# Reading the interface between a minibinder and a SpoIIAA-like protein

The target, a SpoIIAA-like protein from Nannocystis: MAITLDLSHVPLALTRFDGDQSLDEVEQYIEHMSEIHARRQPYVGIVWMRRYARNTAHNERIGRWIKDTEESTRRYCLGVAMISQSTGFRFALAAIFLIRPMPCPYLVCGTWSEAIAYARAQAGRGGIQLPELASPWPELA

The starting binder, 74 residues long: SVTPQQRKDIHELAEGIGKILNIPDETMNKIESELLDKFAEVNKRGNPKPSDYIPPLKWYVDQLRAYVEAAEAQ

The predicted pose of the binder on its target:
């Protein structure tokens, strides 16, 4: 699966992008993320961008969803940590968010340890105590 | 001229941005070439500091933001 979403740790949402996603996978991701927003409860996210395949239509679909949910994200997403093991891609993400600001707090980082620490800190500022969680991805400790 | 590491880092940056923001390779490559020229100008200064590269990078982000805004207005 090129896109996986693990909601078993709500209010922590775990996403991995890993390769050549299909449009069906993009739509399924959007549907599951929309379910999180429909809860109207604070949440935090960790996203591992191991590899994201370039696709104009997928980017446009995700971009429309991001735009349509901007206010909900601002209200309920306490923070998102985005993991990439590529230094260049981390700088690209930082530049992208200067061009199109995130509606919620975020961190671009290289490790699980950084991401989970950020998620716990942001959840704590919103009154949610997340447990420590070991990496769900063996390639990413 | 720019160092090999600077060229690699700037190219990876451009590839990542173009991939996510749907900016055509032609546009990304043109702006990348201009950024490399600006980095080369900074490198010519004796003992450049990391902060000397901030104005070129700000220019780079501004160019890409302008492109994105123009494309969305159509």
């Amino acid at each position: 699966m090129a896109i996986t979403l693990d909601l078993s740790h709500v209010p922590l949402a775990l996403t991995r992008f890993d390769g050549d996603q299909s449009l069906d996978e993009v739509e399924q991701y959007i549907e599951h993320m929309s379910e999180i927003h429909a809860r109207r409860q604070p949440y935090v996210g960790i996203v591992w961008m191991r590899r994201y395949a370039r696709n104009t239509a997928h980017n446009e679909r995700i971009g429309r969803w991001i735009k349509d949910t901007e206010e909900s994200t601002r209200r309920y997403c306490l923070g998102v940590a985005m993991i990439s093991q590529s230094t260049g891609f981390r700088f690209a993400l930082a530049a992208i968010f200067l061009i199109r600001p995130m509606p919620c707090p975020y961190l671009v980082c290289g490790t699980w340890s950084e991401a989970i620490a950020y998620a716990r800190a942001q959840a704590g500022r919103g009154g949610i105590q997340l447990p420590e969680l070991a990496s769900p991805w063996p390639e990413l400790a | 001229s720019v160092t090999p590491q600077q060229r690699k880092d700037i190219h990876e940056l451009a590839e990542g941005i173009g991939k996510i923001l749907n900016i055509p390779d032609e546009t990304m490559n043109k702006i990348e070439s201009e950024l490399l020229d600006k980095f080369a100008e900074v490198n010519k200064r004796g003992n450049p500091k990391p902060s000397d590269y901030i104005p070129p990078l700000k220019w780079y982000v501004d160019q890409l933001r302008a492109y994105v805004e123009a494309a969305e207005a159509q």

The target site has two parts. A largely nonpolar helix runs from Thr87 to Ile99, flanked by Ser86 and Arg100. Beside it lies a more polar stretch that includes Tyr52, Arg54, Thr56 and Asn59. The binder meets them mainly with helix 1, the loop after it, and helix 3.

Every structure and binding outcome here is computed, and none comes from an experiment. Each round edits the reference, meaning the best design so far, and is judged against it.

## Helix 1 and its loop

Round 1. What is your verdict on K19W+N22E+L64Y+E72Y: tighter, looser or the same binding?

Prediction: Much looser. In the reference, binder Lys19 and Asn22 hydrogen-bond to the target's polar stretch, Leu64 rests on target Ile99, and Glu72 pairs with target Arg100. The variant cannot be placed reliably, so we cannot tell which change is responsible.

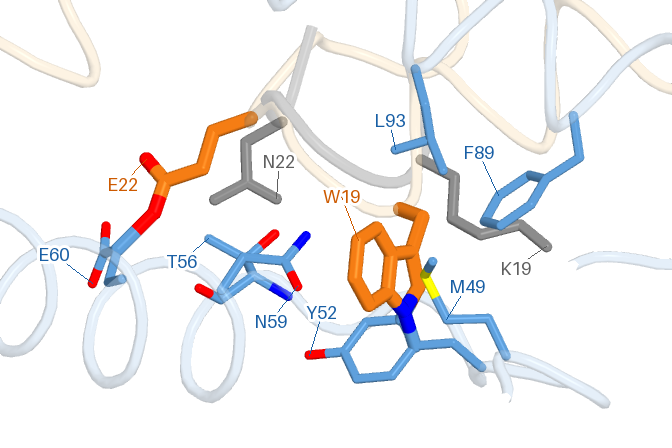
K19W and N22E near target Tyr52, Thr56 and Asn59, with old side chains gray, new ones orange and target residues blue. In every panel, a dashed line is a polar contact in that particular model; the discussion ignores those that don't recur across predictions.

Round 2. Is D9F harmful or helpful to the complex?

Prediction: Helpful. Binder Asp9, in helix 1, has no lasting contact, whereas Phe9 lies against target Thr87, Gly88 and Phe91. Glycine has no side chain, which probably leaves room for a ring to settle. Binder Glu12 also gains hydrogen bonds to target Ser86 and the Gly88 backbone, though a few contacts farther along helix 1 fade. D9F joins the reference.

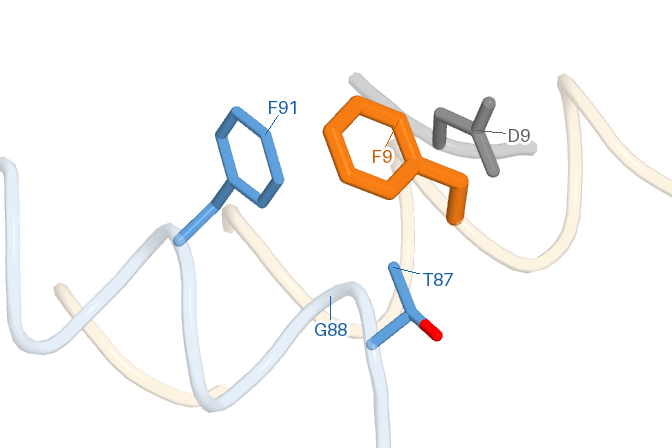
D9F beside target Thr87, Gly88 and Phe91.

Round 3. How would K19L+I20Y+N22Q+V61A change the interaction?

Prediction: It would weaken it greatly. No trustworthy complex emerges. Leucine cannot make the side-chain hydrogen bond from binder Lys19 to the target Tyr52 backbone, and tyrosine may crowd the spot Ile20 occupies among target Tyr52, Phe89 and Ile96. Both are only suspects, since the other edits also replace contacting residues.

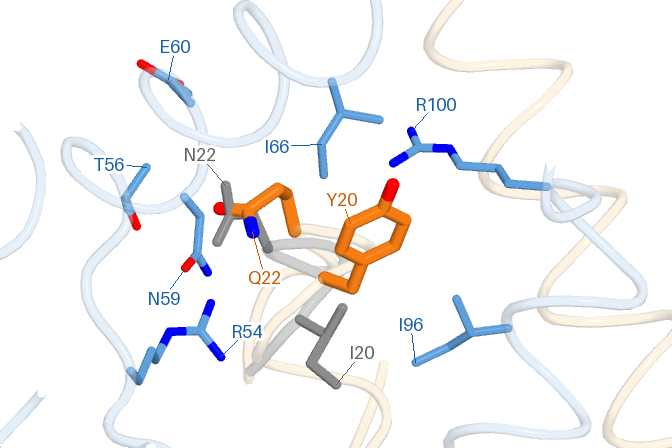
I20Y and N22Q overlaid on the reference pose, near target Asn59 and Ile96.

Round 4. Does G16R+I17L leave binding intact?

Prediction: No, it impairs binding severely. Binder Gly16 grazes target Phe89, Ala92 and Ile96, and binder Ile17 leans on the latter two. A long, charged arginine plausibly fits badly in that nonpolar space, but the variant's placement is too uncertain to check.

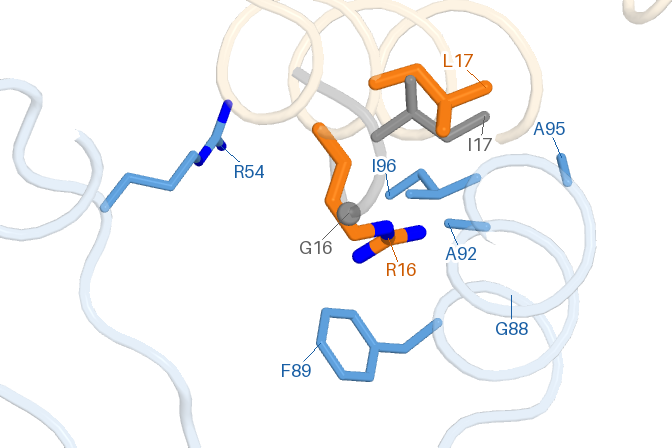
G16R and I17L facing target Phe89, Ala92 and Ile96.

Round 5. Tighter, looser or the same with P24D?

Prediction: About the same. You might expect an aspartate in the binder's loop to pair with target Arg54, but it only brushes that residue, as the proline does. A nearby opposite charge does not guarantee a salt bridge. The reference keeps Pro24.

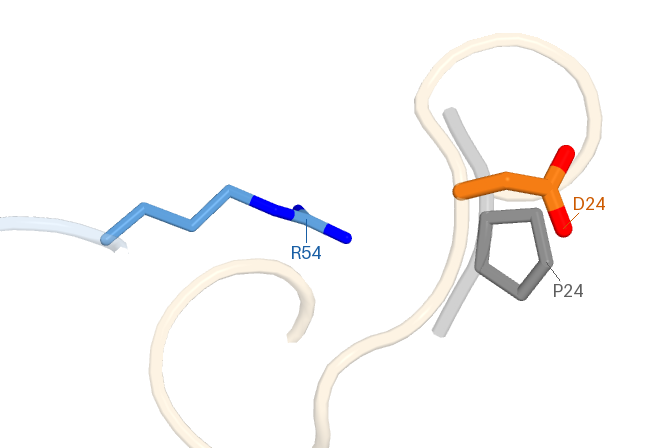
P24D next to target Arg54.

## Along the target's nonpolar helix

Round 6. Does I17T+L64V harm the complex or help it?

Prediction: It helps. In binder helix 1, Thr17 touches target Ala92 and Ile96 more lightly than isoleucine does. In helix 3, Val64 sits against target Ile99, which the reference's leucine only skims. Smaller side chains may let the helices seat better, though neither edit is tested alone. Both join the reference.

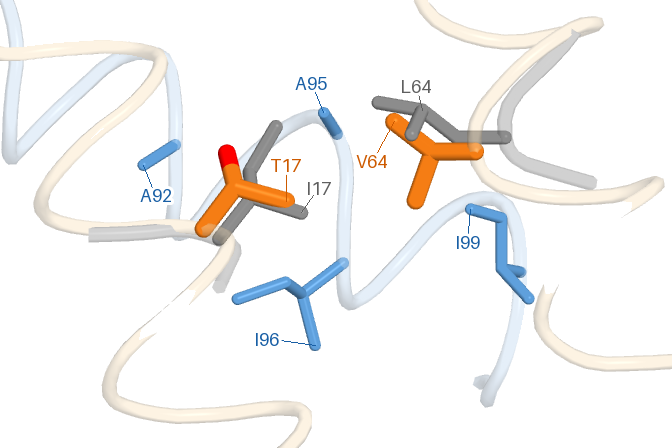
I17T and L64V with target Ala92, Ile96 and Ile99.

Round 7. What would L13F+N22R do to the interaction?

Prediction: It would weaken it. Binder Phe13 keeps the leucine's contacts and adds target Ala95. Binder Arg22, however, loses the asparagine's hydrogen bonds to target Thr56 and Asn59, lying instead against target Glu60 and close to the like charge of Arg100. Hydrogen bonds from binder Glu12, Gly18 and Lys19 also disappear. The loop edit looks the likelier cause.

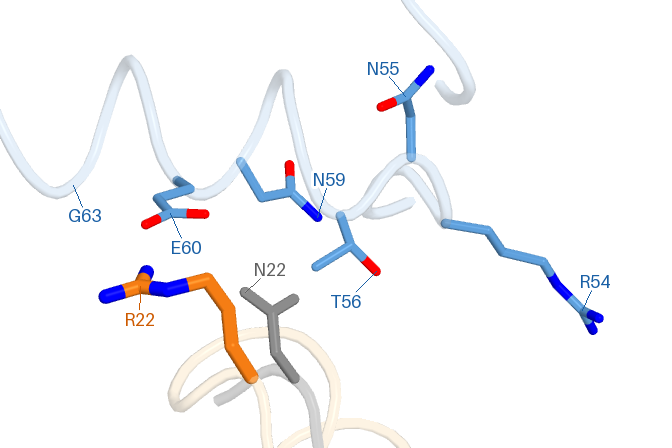
N22R among target Thr56, Asn59 and Glu60.

Round 8. Is binding preserved with E12H+L13Y+V64I+E72L?

Prediction: No, it is badly impaired. The edits remove the binder glutamates that bond to target Ser86 and Arg100, while enlarging side chains that face target Phe91 and Ile99. Losing polar links at both ends of the helix could be costly, but there is no dependable model of the complex to confirm it.

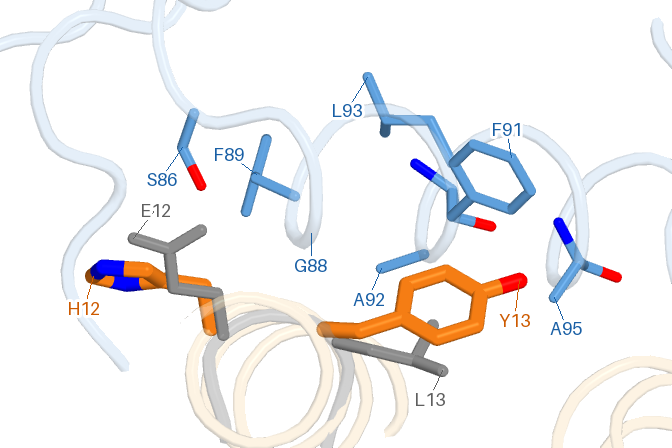
E12H and L13Y overlaid on the reference pose, near target Ser86, Gly88 and Phe91.

Round 9. Your verdict on L13A: tighter, looser or the same?

Prediction: About the same. Binder Leu13 covers target Gly88, Phe91 and Ala92, while alanine reaches only Gly88. Binder Leu57 and Tyr60 now meet target Phe91, which may make up the difference. The reference keeps Leu13.

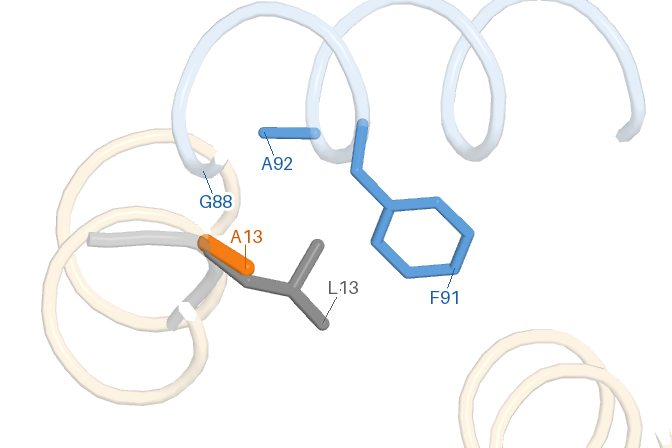
L13A opposite target Gly88, Phe91 and Ala92.

Round 10. Is E12S+N22S+Y60H+E72K harmful or helpful?

Prediction: Very harmful. Binder Ser12 lacks the glutamate's hydrogen bonds, and Ser22 keeps a bond to target Asn59 but loses the one to Thr56. Binder His60 gives up a faint contact with target Ala95, and the charge reversal at 72 ends the salt bridge to target Arg100. The combined loss of polar links probably explains the drop.

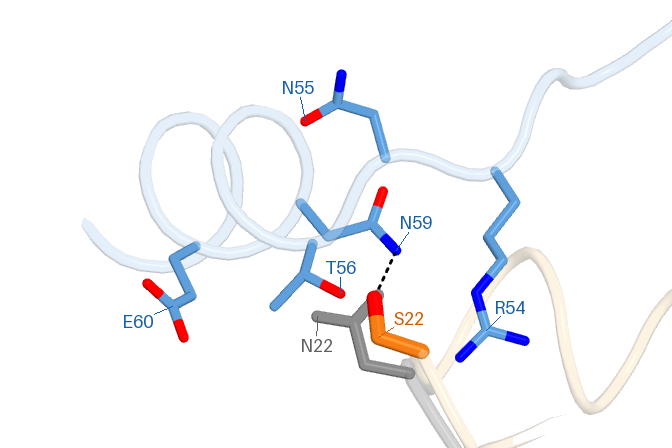
N22S beside target Thr56 and Asn59.

Round 11. How would V61M alter the interaction?

Prediction: It would weaken it. Val61, in binder helix 3, touches target Ala95, Leu98 and Ile99. Methionine loses Ile99, and binder Asn22 loses its bond to target Thr56. Some new packing appears elsewhere, yet the compact, branched valine seems to suit this surface better than a long, flexible chain.

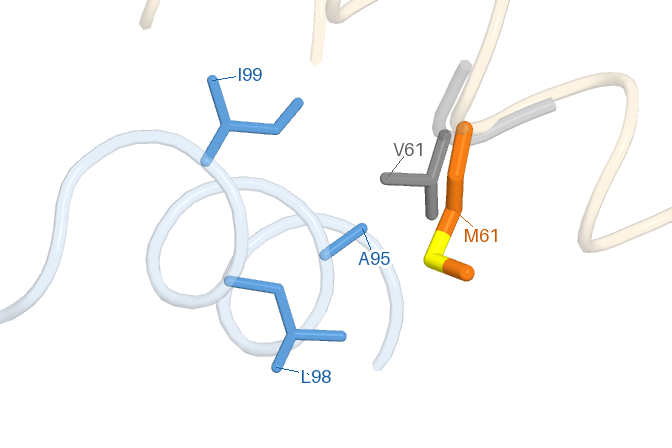
V61M against target Ala95, Leu98 and Ile99.

## The polar rim and the end of helix 1

Round 12. Does E12Y+E72D leave binding intact?

Prediction: No, it impairs binding. Binder Tyr12 still touches target Gly88 but makes neither of the glutamate's hydrogen bonds. Binder Asp72 retains the salt bridge to target Arg100, although binder Leu21 loses contact with that arginine. The missing hydrogen bonds make position 12 the stronger suspect.

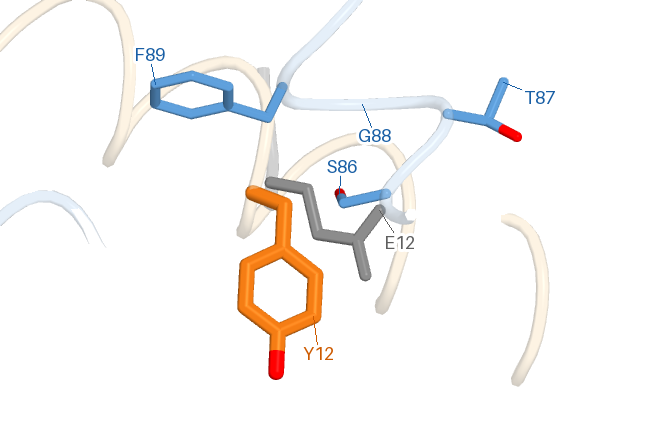
E12Y near target Ser86 and Gly88.

Round 13. Is binding tighter, looser or the same with E12I+I20R+N22I+L57V?

Prediction: Much looser. The binder finds no convincing position on the target. Its hydrogen-bonding Glu12 and Asn22 become nonpolar, while Ile20, which faces target Phe89 and Ile96, becomes charged. Any of these mismatches could matter more than trimming binder Leu57, which only grazes target Phe91.

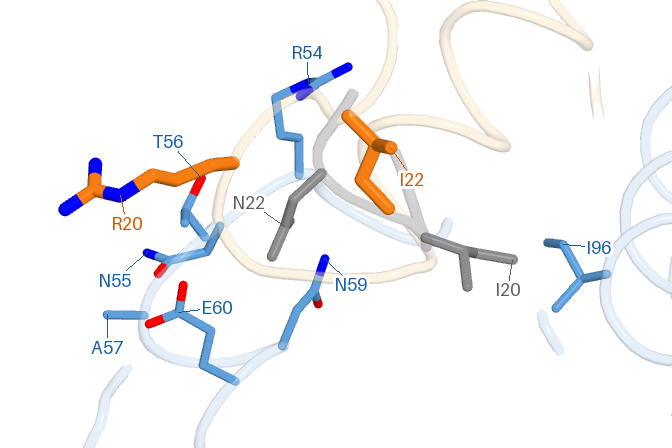
I20R and N22I overlaid on the reference pose, near target Thr56, Asn59 and Ile96.

Round 14. Is I20A harmful or helpful to the complex?

Prediction: Harmful. Binder Ile20 nestles among target Tyr52, Phe89 and Ile96, joining the two parts of the site. Alanine reaches only Ile96, and the backbone hydrogen bond to target Asn59 goes too. Binder Val61 also loses its hold on target Leu98 and Ile99, suggesting that filling this hollow helps seat the whole binder.

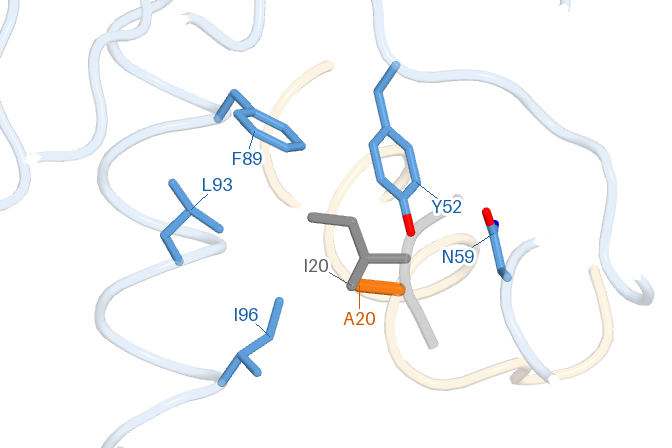
I20A among target Tyr52, Phe89 and Ile96.

## Around target Phe91 and Ile99

Round 15. How would F9D+H11R+E15D+T17A change the interaction?

Prediction: It would weaken it greatly. Binder Asp9 touches target Thr87 but gives up the ring's contacts with Gly88 and Phe91. Binder positions 11 and 15 have no stable partner before or after, and 17 stays in light contact. Round 2 points to losing Phe9 as part of the cause, and binder Asn22 also loses its bond to target Thr56.

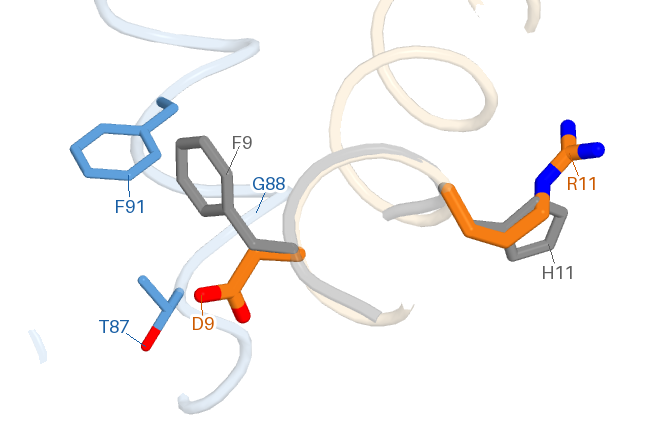
F9D and H11R with target Thr87, Gly88 and Phe91.

Round 16. Does binding stay intact with L13Y+D25E+S51A+E72D?

Prediction: Yes, and it improves. Binder Tyr13 adds target Ala95 to the leucine's contacts, and binder Lys19 gains target Phe89. Of the other edited residues, Asp72 keeps the salt bridge to target Arg100, Glu25 loses the one to target Arg54, and position 51 still has no steady partner. Binder Glu12 and Val61 shed some contacts.

Broader coverage by the tyrosine may outweigh these losses, but no edit is isolated, and L13Y and E72D each appear in a poorer variant too. All four edits join the reference.

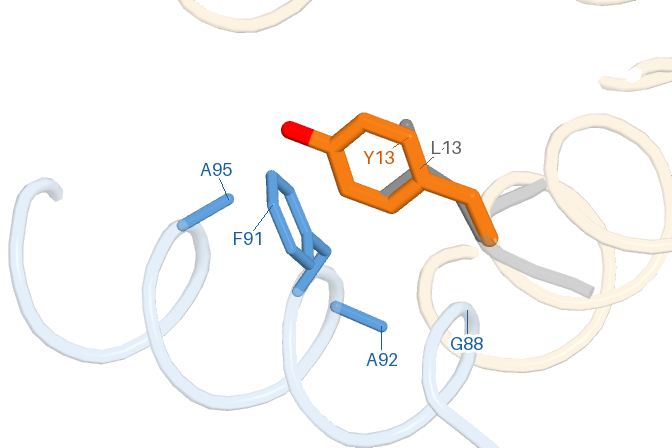
L13Y over target Gly88, Phe91, Ala92 and Ala95.

Round 17. What is your verdict on R65K: tighter, looser or the same?

Prediction: About the same. In binder helix 3, arginine and lysine both lie against target Ile99, presumably through the hydrocarbon stem each has. The reference keeps Arg65.

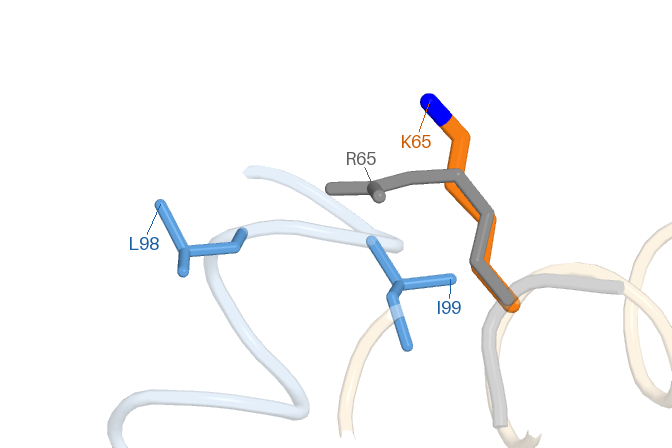
R65K beside target Leu98 and Ile99.

## The whole interface

The best design comes from round 16 and carries D9F+L13Y+I17T+D25E+S51A+L64V+E72D. It is predicted to bind far better than the start, with a confidently modelled interface.

Its sequence: SVTPQQRKFIHEYAEGTGKILNIPEETMNKIESELLDKFAEVNKRGNPKPADYIPPLKWYVDQVRAYVEAADAQ

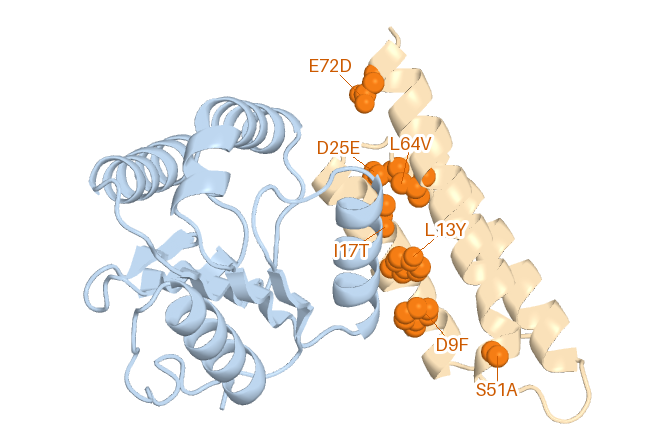
The final complex, with the target pale blue, the binder pale orange and side chains that differ from the start as orange spheres.

So what does this target want? Along its nonpolar helix, the predictions favor an aromatic ring at binder position 9, over target Gly88 and Phe91, and a substantial nonpolar side chain such as isoleucine at 20. At binder position 61 they prefer valine to methionine. Single edits support each of these choices. Binder Tyr13, Thr17 and Val64 are favored only as parts of combinations, and position 13 also tolerates alanine.

Around that core, the favored designs keep a polar rim: binder Glu12 for target Ser86, Lys19 for the target Tyr52 backbone, Asn22 for target Thr56 and Asn59, and an acid at 72 for target Arg100. The binder backbone at 18 and 23 holds target Arg54, while binder position 24 accepts aspartate and 65 accepts lysine.

The predictions argue against aspartate at binder position 9 and alanine at 20. With less certainty, because those edits come in groups, they also argue against bulky, charged residues at 16 or 20 and against stripping the rim of its hydrogen bonds and its salt bridge to target Arg100.